The target is Kelch-like protein 5 from an arthropod, possibly just one domain of it. Its sequence: MSKRRDGVGVGVVNGCLYALGGNDSSASNPNFSRFDCVERYDPKTDTWTMVAPMSVPRSEVGVCVLGDRLMAVGGYDGQQCLTLVEAYDPHLNEWEPVAPLKTGRAGLCVAVVKNLTQ

The site combines nonpolar side chains on the target's strands with charged ones on nearby loops. The binder is a helical minibinder of 74 residues, which starts as: SSPDEYLLFEAVIKVARRLGSSSARKLLIPYFIQIAVEPNPNPEIVRLTKEFMRKYFSEEEIREVEEIVEELRQ

Modelled complex:
């Protein structure tokens, strides 16, 4: 990863590893220390590349995969825990908001996917 | 079986070792489920990943994840 980050969300889609958001614990102002940036690791080239950022900076982001899209679920923005859910399309390099989960509690990424597809 | 799945496994392990325990756990659960639910899972990668997960998870927690994998494969 190109930056030191605490509380990074990490997921795997289409053979690449994605690191989402996080917090720079060394920042002088803790209210502005969270990242919206997303980095992709391609093991075939052994490279990290910056891709499209999330809509808001957040740490402790939940990550799961639904189809070919990476889901960024909730997180912490420095003030509150979020119910925001966004989906990343690797072919378009775009994030879009999706309906927030009512309870946010799935325990695991798989349980969230099952609830969404019923 | 592809060399790409071993490269990805090595990348996941490398990243997990650099993360704090909380973030490593959040990476390892969905990754393990993904590789174990594949129609033709690579049993060596599944075994190695489960062994690595013992650094972060109790046997009971790992069993709970395996139960989810079994449910998803049905």
């Amino acid at each position: 990863m190109s930056k030191r980050r605490d509380g990074v969300g990490v997921g795997v889609v289409n053979g690449c590893l994605y690191a989402l958001g996080g917090n720079d614990s060394s920042a002088s102002n803790p209210n502005f220390s969270r990242f919206d940036c997303v980095e992709r690791y391609d093991p075939k080239t052994d490279t990290w590349t910056m891709v499209a950022p999330m809509s808001v900076p957040r740490s402790e982001v939940g990550v799961c995969v639904l189809g070919d899209r990476l889901m960024a679920v909730g997180g912490y923005d420095g003030q509150q825990c979020l119910t925001l859910v966004e989906a990343y399309d690797p072919h378009l390099n775009e994030w879009e908001p999706v309906a927030p989960l009512k309870t946010g509690r799935a325990g695991l990424c798989v349980a969230v996917v099952k609830n969404l597809t019923q | 079986s592809s060399p790409d799945e071993y490269l990805l496994f090595e990348a996941v392990i490398k990243v997990a070792r650099r993360l704090g325990s909380s973030s490593a756990r959040k990476l390892l659960i969905p990754y393990f489920i993904q590789i174990a639910v594949e129609p033709n899972p690579n049993p060596e990668i599944v075994r190695l990943t489960k062994e690595f997960m013992r650094k972060y998870f109790s046997e009971e927690e790992i069993r709970e994840v395996e139960e989810i994998v079994e449910e998803l494969r049905q």

Initially, the binder's helix 1 lies against the target's V12, L17, Y41, P43, K44 and W48, while helix 2 reaches the target's V10 and E60. Every structure and every shift in binding described here comes from computation, not from measurement. All changes are to the binder.

Q: What happens with D4E and L8Q, both in helix 1?

A: The mutant ranks worse than the start, and has no reliable modelled placement. D4 forms a salt bridge with the target's K44, and L8 rests on the target's V12 and P43. Polar glutamine may suit that greasy patch poorly, though either change could be responsible.

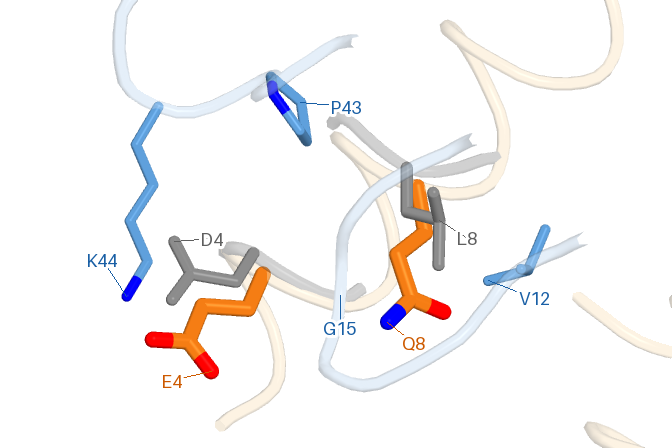
L8Q and D4E overlaid on the earlier pose near the target's V12, P43 and K44, with old side chains gray, new ones orange and target residues blue. Here and below, any dashes link polar atoms that lie close in one sampled model; the text counts only contacts that most of the models share.

Q: How about L27R and I33H in helix 2, with L72W in helix 4?

A: The calculation disfavors them, and leaves the docking uncertain. Of the original residues, only L27 holds a steady contact, with the target's V10. A charge beside that valine is a plausible cost.

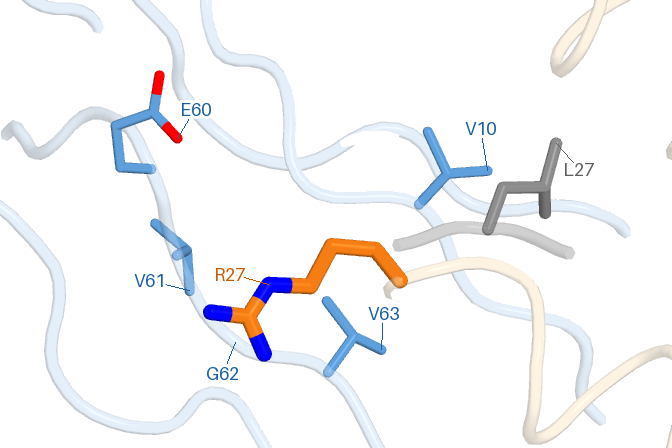
L27R overlaid on the earlier pose near the target's V10, E60 and V63.

Q: What do I33L in helix 2 and E71I in helix 4 do?

A: This is expected to be a weaker binder, with no dependable arrangement on the target. Neither original residue touches the target consistently, so contacts do not explain the result.

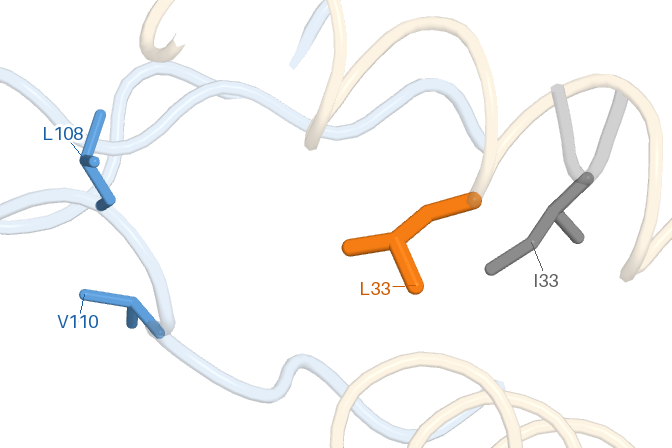
I33L with the target's L108 and V110.

Q: Suppose two leucines become isoleucines, L19I and L27I?

A: The pair ranks worse, and the complex is too uncertain to read. L19, in a loop, grazes the target's M1 and V8, while L27 meets its V10. Isoleucine is equally nonpolar but branches nearer the backbone, so shape may matter.

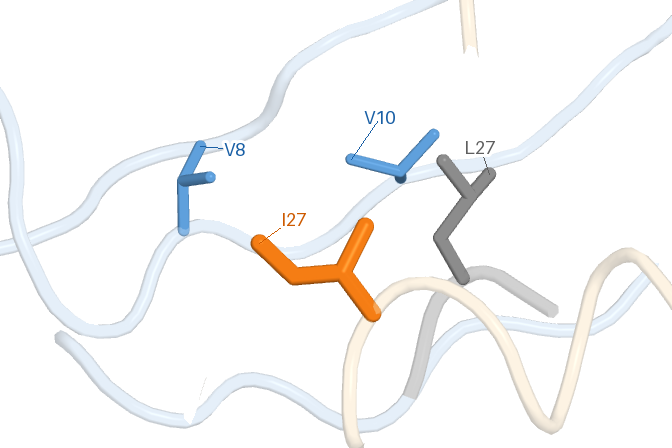
L27I with the target's V8 and V10.

Q: And A11P in helix 1, with I68A and E71K in helix 4?

A: These are predicted to be damaging, so the start remains the best design so far. A11 sits against the target's Y41, while the other two lack steady contacts. The mutant cannot be placed with confidence, perhaps because proline interrupts the helix's backbone hydrogen bonds.

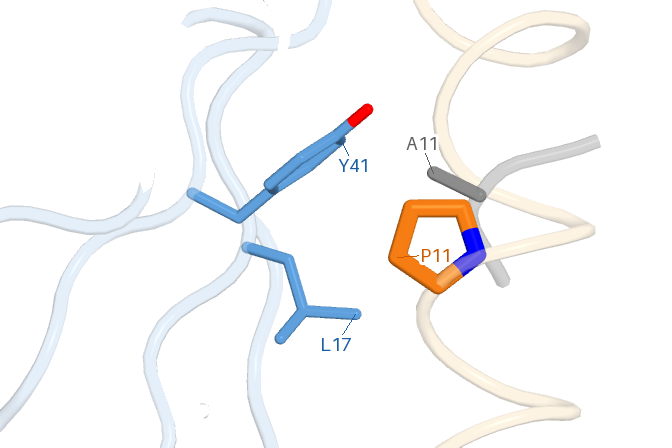
A11P with the target's L17 and Y41.

Q: What follows from two arginines in helix 2, S22R and K26R?

A: The mutant is expected to be a much stronger binder, and both changes carry forward. S22 has no lasting contact, but R22 forms a salt bridge with the target's E60. R26 keeps the lysine's bridge to E60, packs against the target's E60 and T117, and hydrogen-bonds to the T117 backbone.

Arginine's reach and broad charged tip probably suit this acidic spot. The binder also shifts, bringing its Q34 onto the target's V65 and its V15 off the target's W48, so neither change can claim the gain alone.

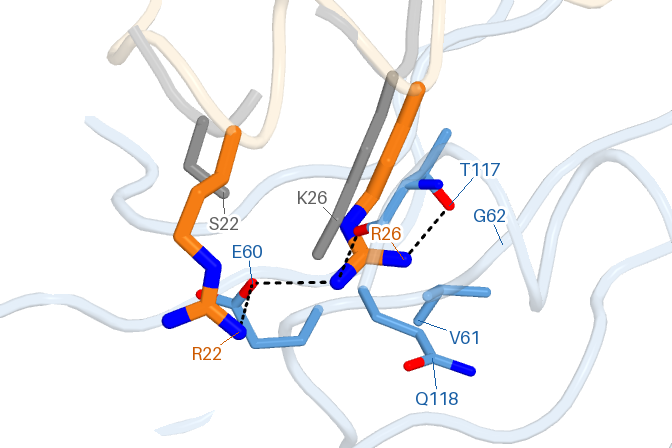
K26R and S22R with the target's E60 and T117.

Q: Staying in helix 2, what about R25K and P30L?

A: The calculation favors them, and this becomes the best design so far. P30 only brushes the target's V63 and C64, whereas L30 settles against V63. Position 25 trades a hydrogen bond to the target's L116 backbone for packing against its T117.

Leucine may both cover the strand and steady the helix. Elsewhere, the binder's K14 gains a hydrogen bond to the target's Y41 and a salt bridge to its D46, and the binder's V15 returns to W48.

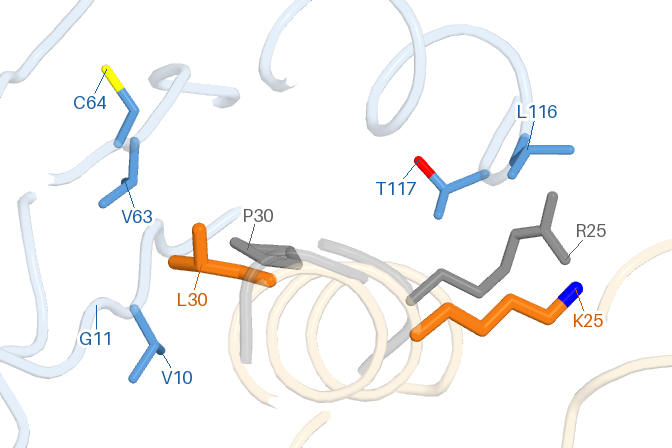
P30L and R25K with the target's V63, C64, L116 and T117.

Q: How does L7M in helix 1 fare alongside L19Y in the following loop?

A: It ranks far worse. M7 keeps the target's P43 but loses the K44 contact that leucine makes. L19 now rests on the target's V10, whereas Y19 merely skims its R5 and V8. The ring may be too bulky for leucine's place.

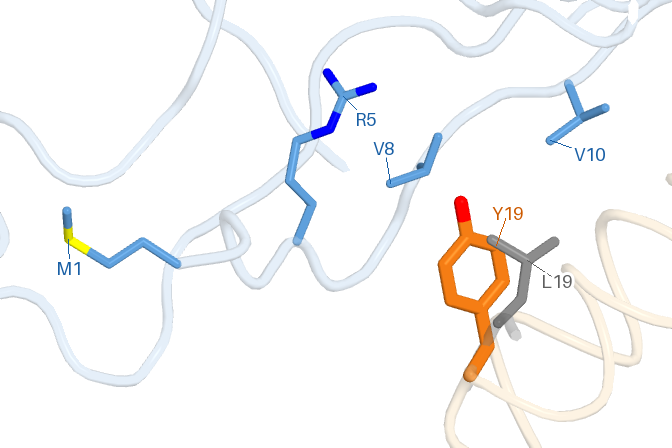
L19Y with the target's R5, V8 and V10.

Q: What if K14Y in helix 1 is paired with Q34F in helix 2?

A: A much weaker binder is expected, with no trustworthy placement. K14 bonds to the target's Y41 and D46, and Q34 to the backbone of its V12. Tyrosine lacks the charge for a salt bridge, and phenylalanine's ring cannot replace the amide's hydrogen bond. Either loss could matter.

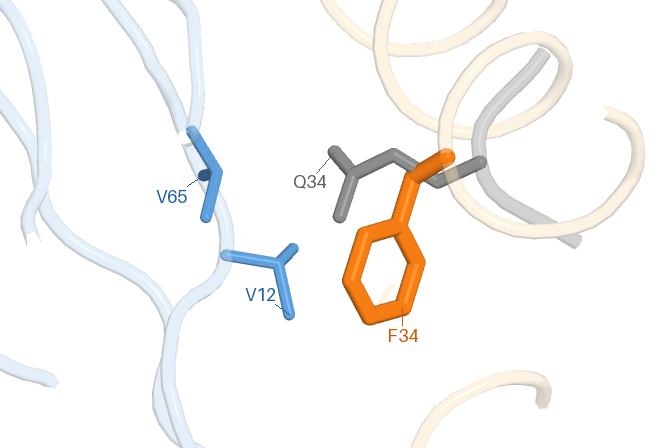
Q34F with the target's V12 and V65.

Q: What comes of D4E, V15N and L27F, spread over the first two helices?

A: The calculation strongly disfavors the set. E4 touches the target's P43 and K44 without aspartate's salt bridge. V15 covers the target's L17 and W48, but N15 turns to its M1, hydrogen-bonding to the backbone. F27 keeps the target's V10 and adds M1 and V8. The lost bridge and lost nonpolar cover seem the likelier costs.

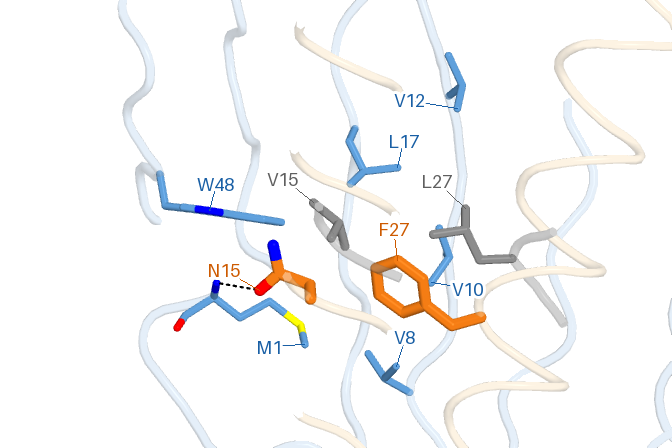
L27F and V15N with the target's M1, V10, L17 and W48.

Q: And D4E with V15I and R18F, all in helix 1?

A: This is predicted to be very damaging. I15 preserves packing with the target's L17 and W48, and F18, like R18, finds no steady partner. E4 again lacks the salt bridge to the target's K44, and the binder's K14 loses its bonds to the target's Y41 and D46. Those polar losses may explain the drop.

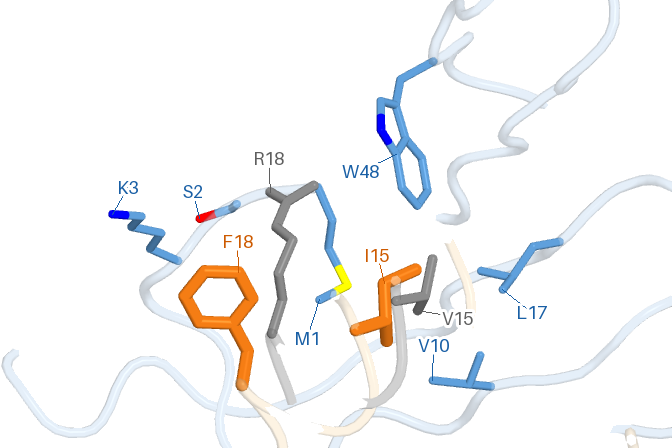
V15I and R18F with the target's M1, L17 and W48.

Q: Consider R26H in helix 2 with L72Y in helix 4. What is the effect?

A: The mutant ranks worse. H26, shorter and mostly neutral, holds the target's T117 but gives up arginine's salt bridge to E60 and contact with V113. L72 now lies against the target's R105, which Y72 fails to retain. Both losses may contribute.

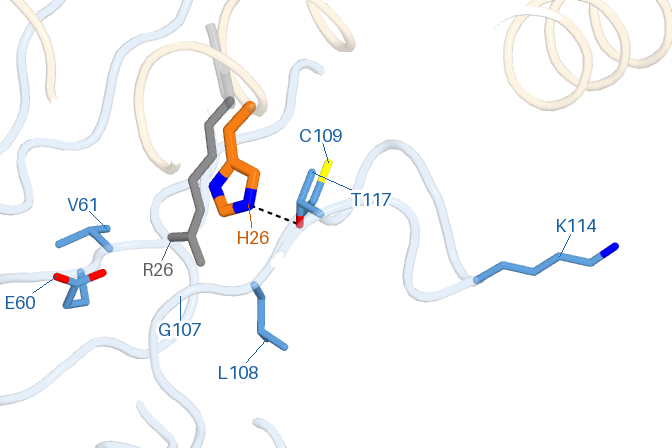
R26H with the target's E60 and T117.

Q: What about R18M in helix 1, with L27F and V37T in helix 2?

A: These are predicted to be advantageous, and all three carry forward. Where R18 has no steady partner, M18 nestles against the target's M1 and W48. F27 extends leucine's contact with the target's V10 to V12 and L17. T37 hydrogen-bonds to the target's R105, which valine's side chain cannot do.

Each new side chain plausibly matches its surroundings. L27F also appears in an earlier, strongly disfavored mutant, so its own contribution is unsettled.

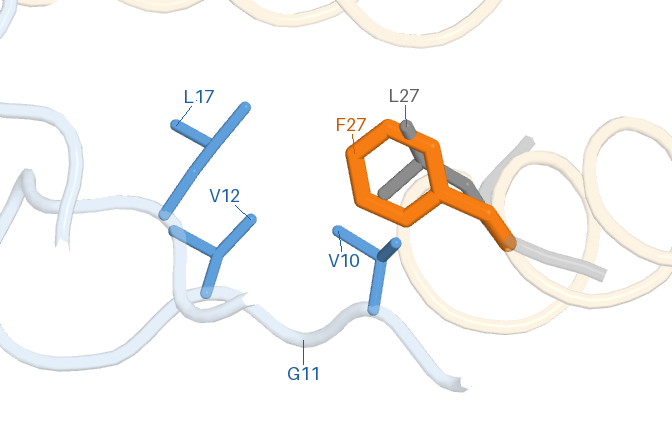
L27F with the target's V10, V12 and L17.

Q: What do L8V and A11G in helix 1 do, together with S21R in helix 2?

A: They rank about level with the best design so far, and are not kept. V8 stays on the target's G15 but leaves its V12. G11 hardly reaches the target's L17 and Y41, whereas alanine rests on Y41 and P43. Position 21 makes no steady contact either way. New contacts, such as the binder's Y31 with the target's V12, may compensate.

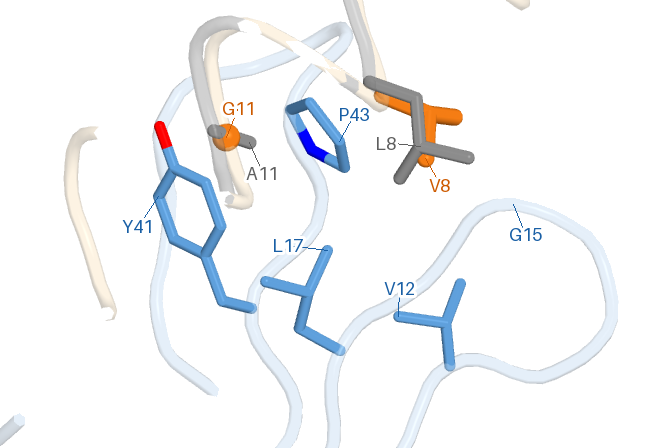
L8V and A11G with the target's V12, G15, Y41 and P43.

Q: And L8V with the loop change N40E?

A: The pair is predicted to be tolerated, with no gain to carry forward. The binder's V8 again retains only the target's G15, and neither residue at 40 engages the target. A smaller nonpolar side chain seems sufficient at position 8.

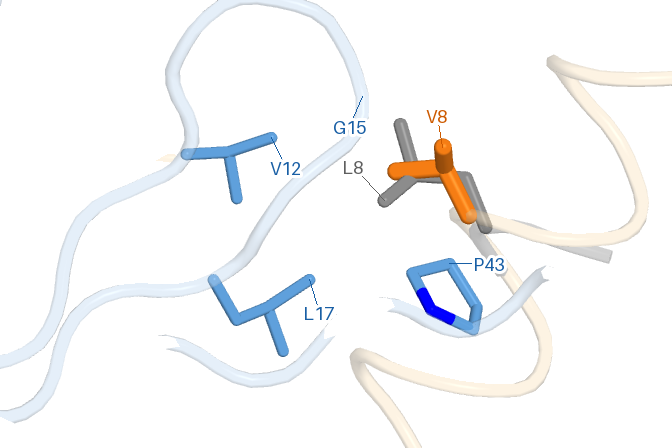
L8V with the target's V12 and G15.

Q: What if N40E comes with A36G in helix 2?

A: The calculation is essentially indifferent, and the best design so far stands. Neither position contacts the target steadily before or after, which probably explains the tolerance.

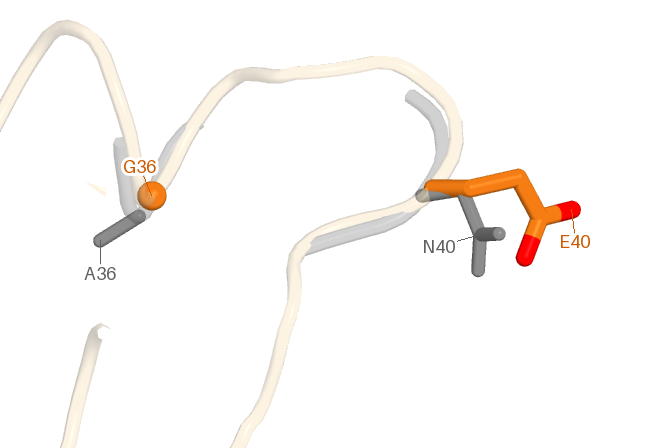
A36G and N40E, with no target residue near enough to draw.

Q: How do F27N in helix 2 and I68L in helix 4 fare?

A: The mutant ranks far worse, and the binder moves. N27 hydrogen-bonds to the target's V61 backbone but abandons V10, V12 and L17. I68 now packs against the target's V112, whereas L68 just grazes its A111. A small amide is probably a poor substitute for a broad nonpolar ring, though both changes shed packing.

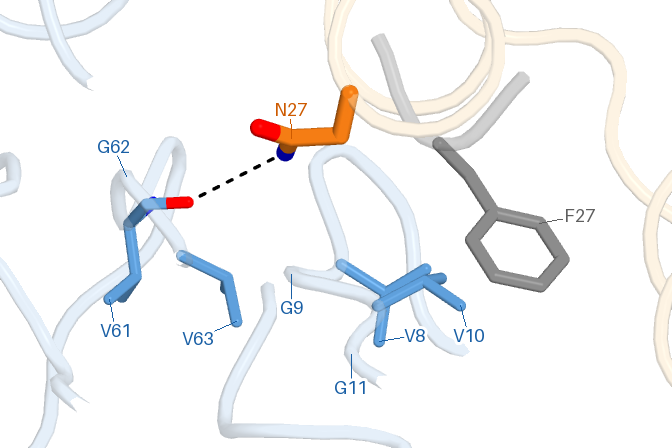
F27N with the target's V10, V61 and V63.

Q: What happens with M18I in helix 1 and Q34N in helix 2?

A: A weaker binder is expected. I18 leaves the target's M1 and W48 and scarcely meets its R4. N34 loses glutamine's hydrogen bond to the target's V12 backbone and its contact with V65. Both replacements are shorter, suggesting that reach matters.

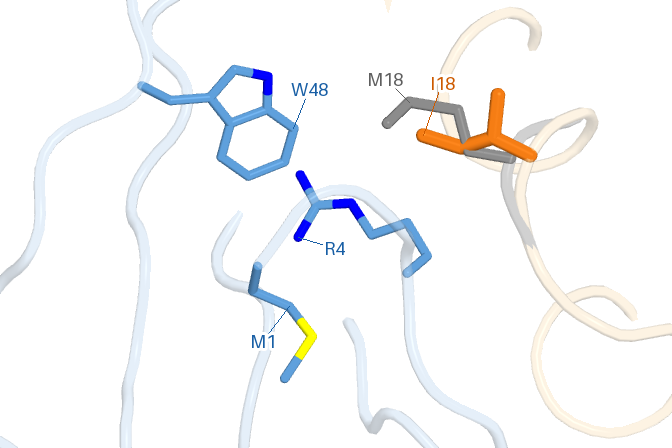
M18I with the target's M1, R4 and W48.

The overall best design carries R18M, S22R, R25K, K26R, L27F, P30L and V37T. It ranks far better than the start, and its interface is predicted with confidence: SSPDEYLLFEAVIKVARMLGSRSAKRFLILYFIQIATEPNPNPEIVRLTKEFMRKYFSEEEIREVEEIVEELRQ

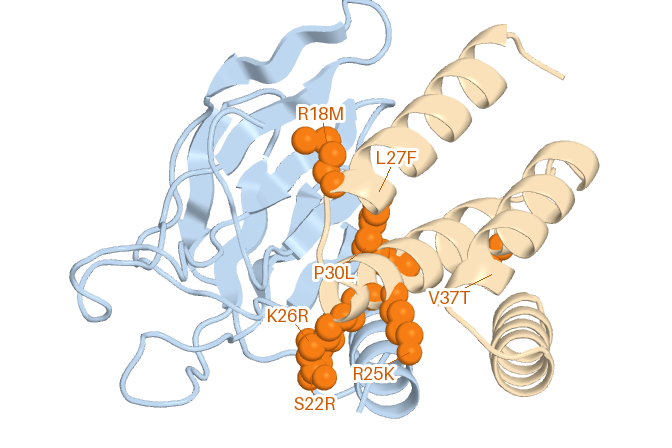
The final complex, with the target pale blue, the binder pale orange and side chains that differ from the start as orange spheres.

What does this target want? With the caution that every change comes in company, the predictions favor nonpolar cover for its strands: binder F27 over V10, V12 and L17, V15 on L17 and W48, M18 on W48, L19 on V10, and L30 on V63 and C64. The binder's L7 and A11 meet the target's P43, while I29, I68 and L72 pack against the target's helices.

Around that core, they favor matched polar partners: binder D4 for the target's K44, K14 for Y41 and D46, R22 for E60, R26 for T117, Q34 for the V12 backbone, and T37 for R105. Binder positions 21, 36 and 40 appear forgiving, and 8 accepts valine. The predictions argue against mutants with polar residues at 8, 15 or 27, proline within helix 1, glutamate at 4, aromatic rings at 14, 19 or 34, or shorter side chains at 18, 26 or 34.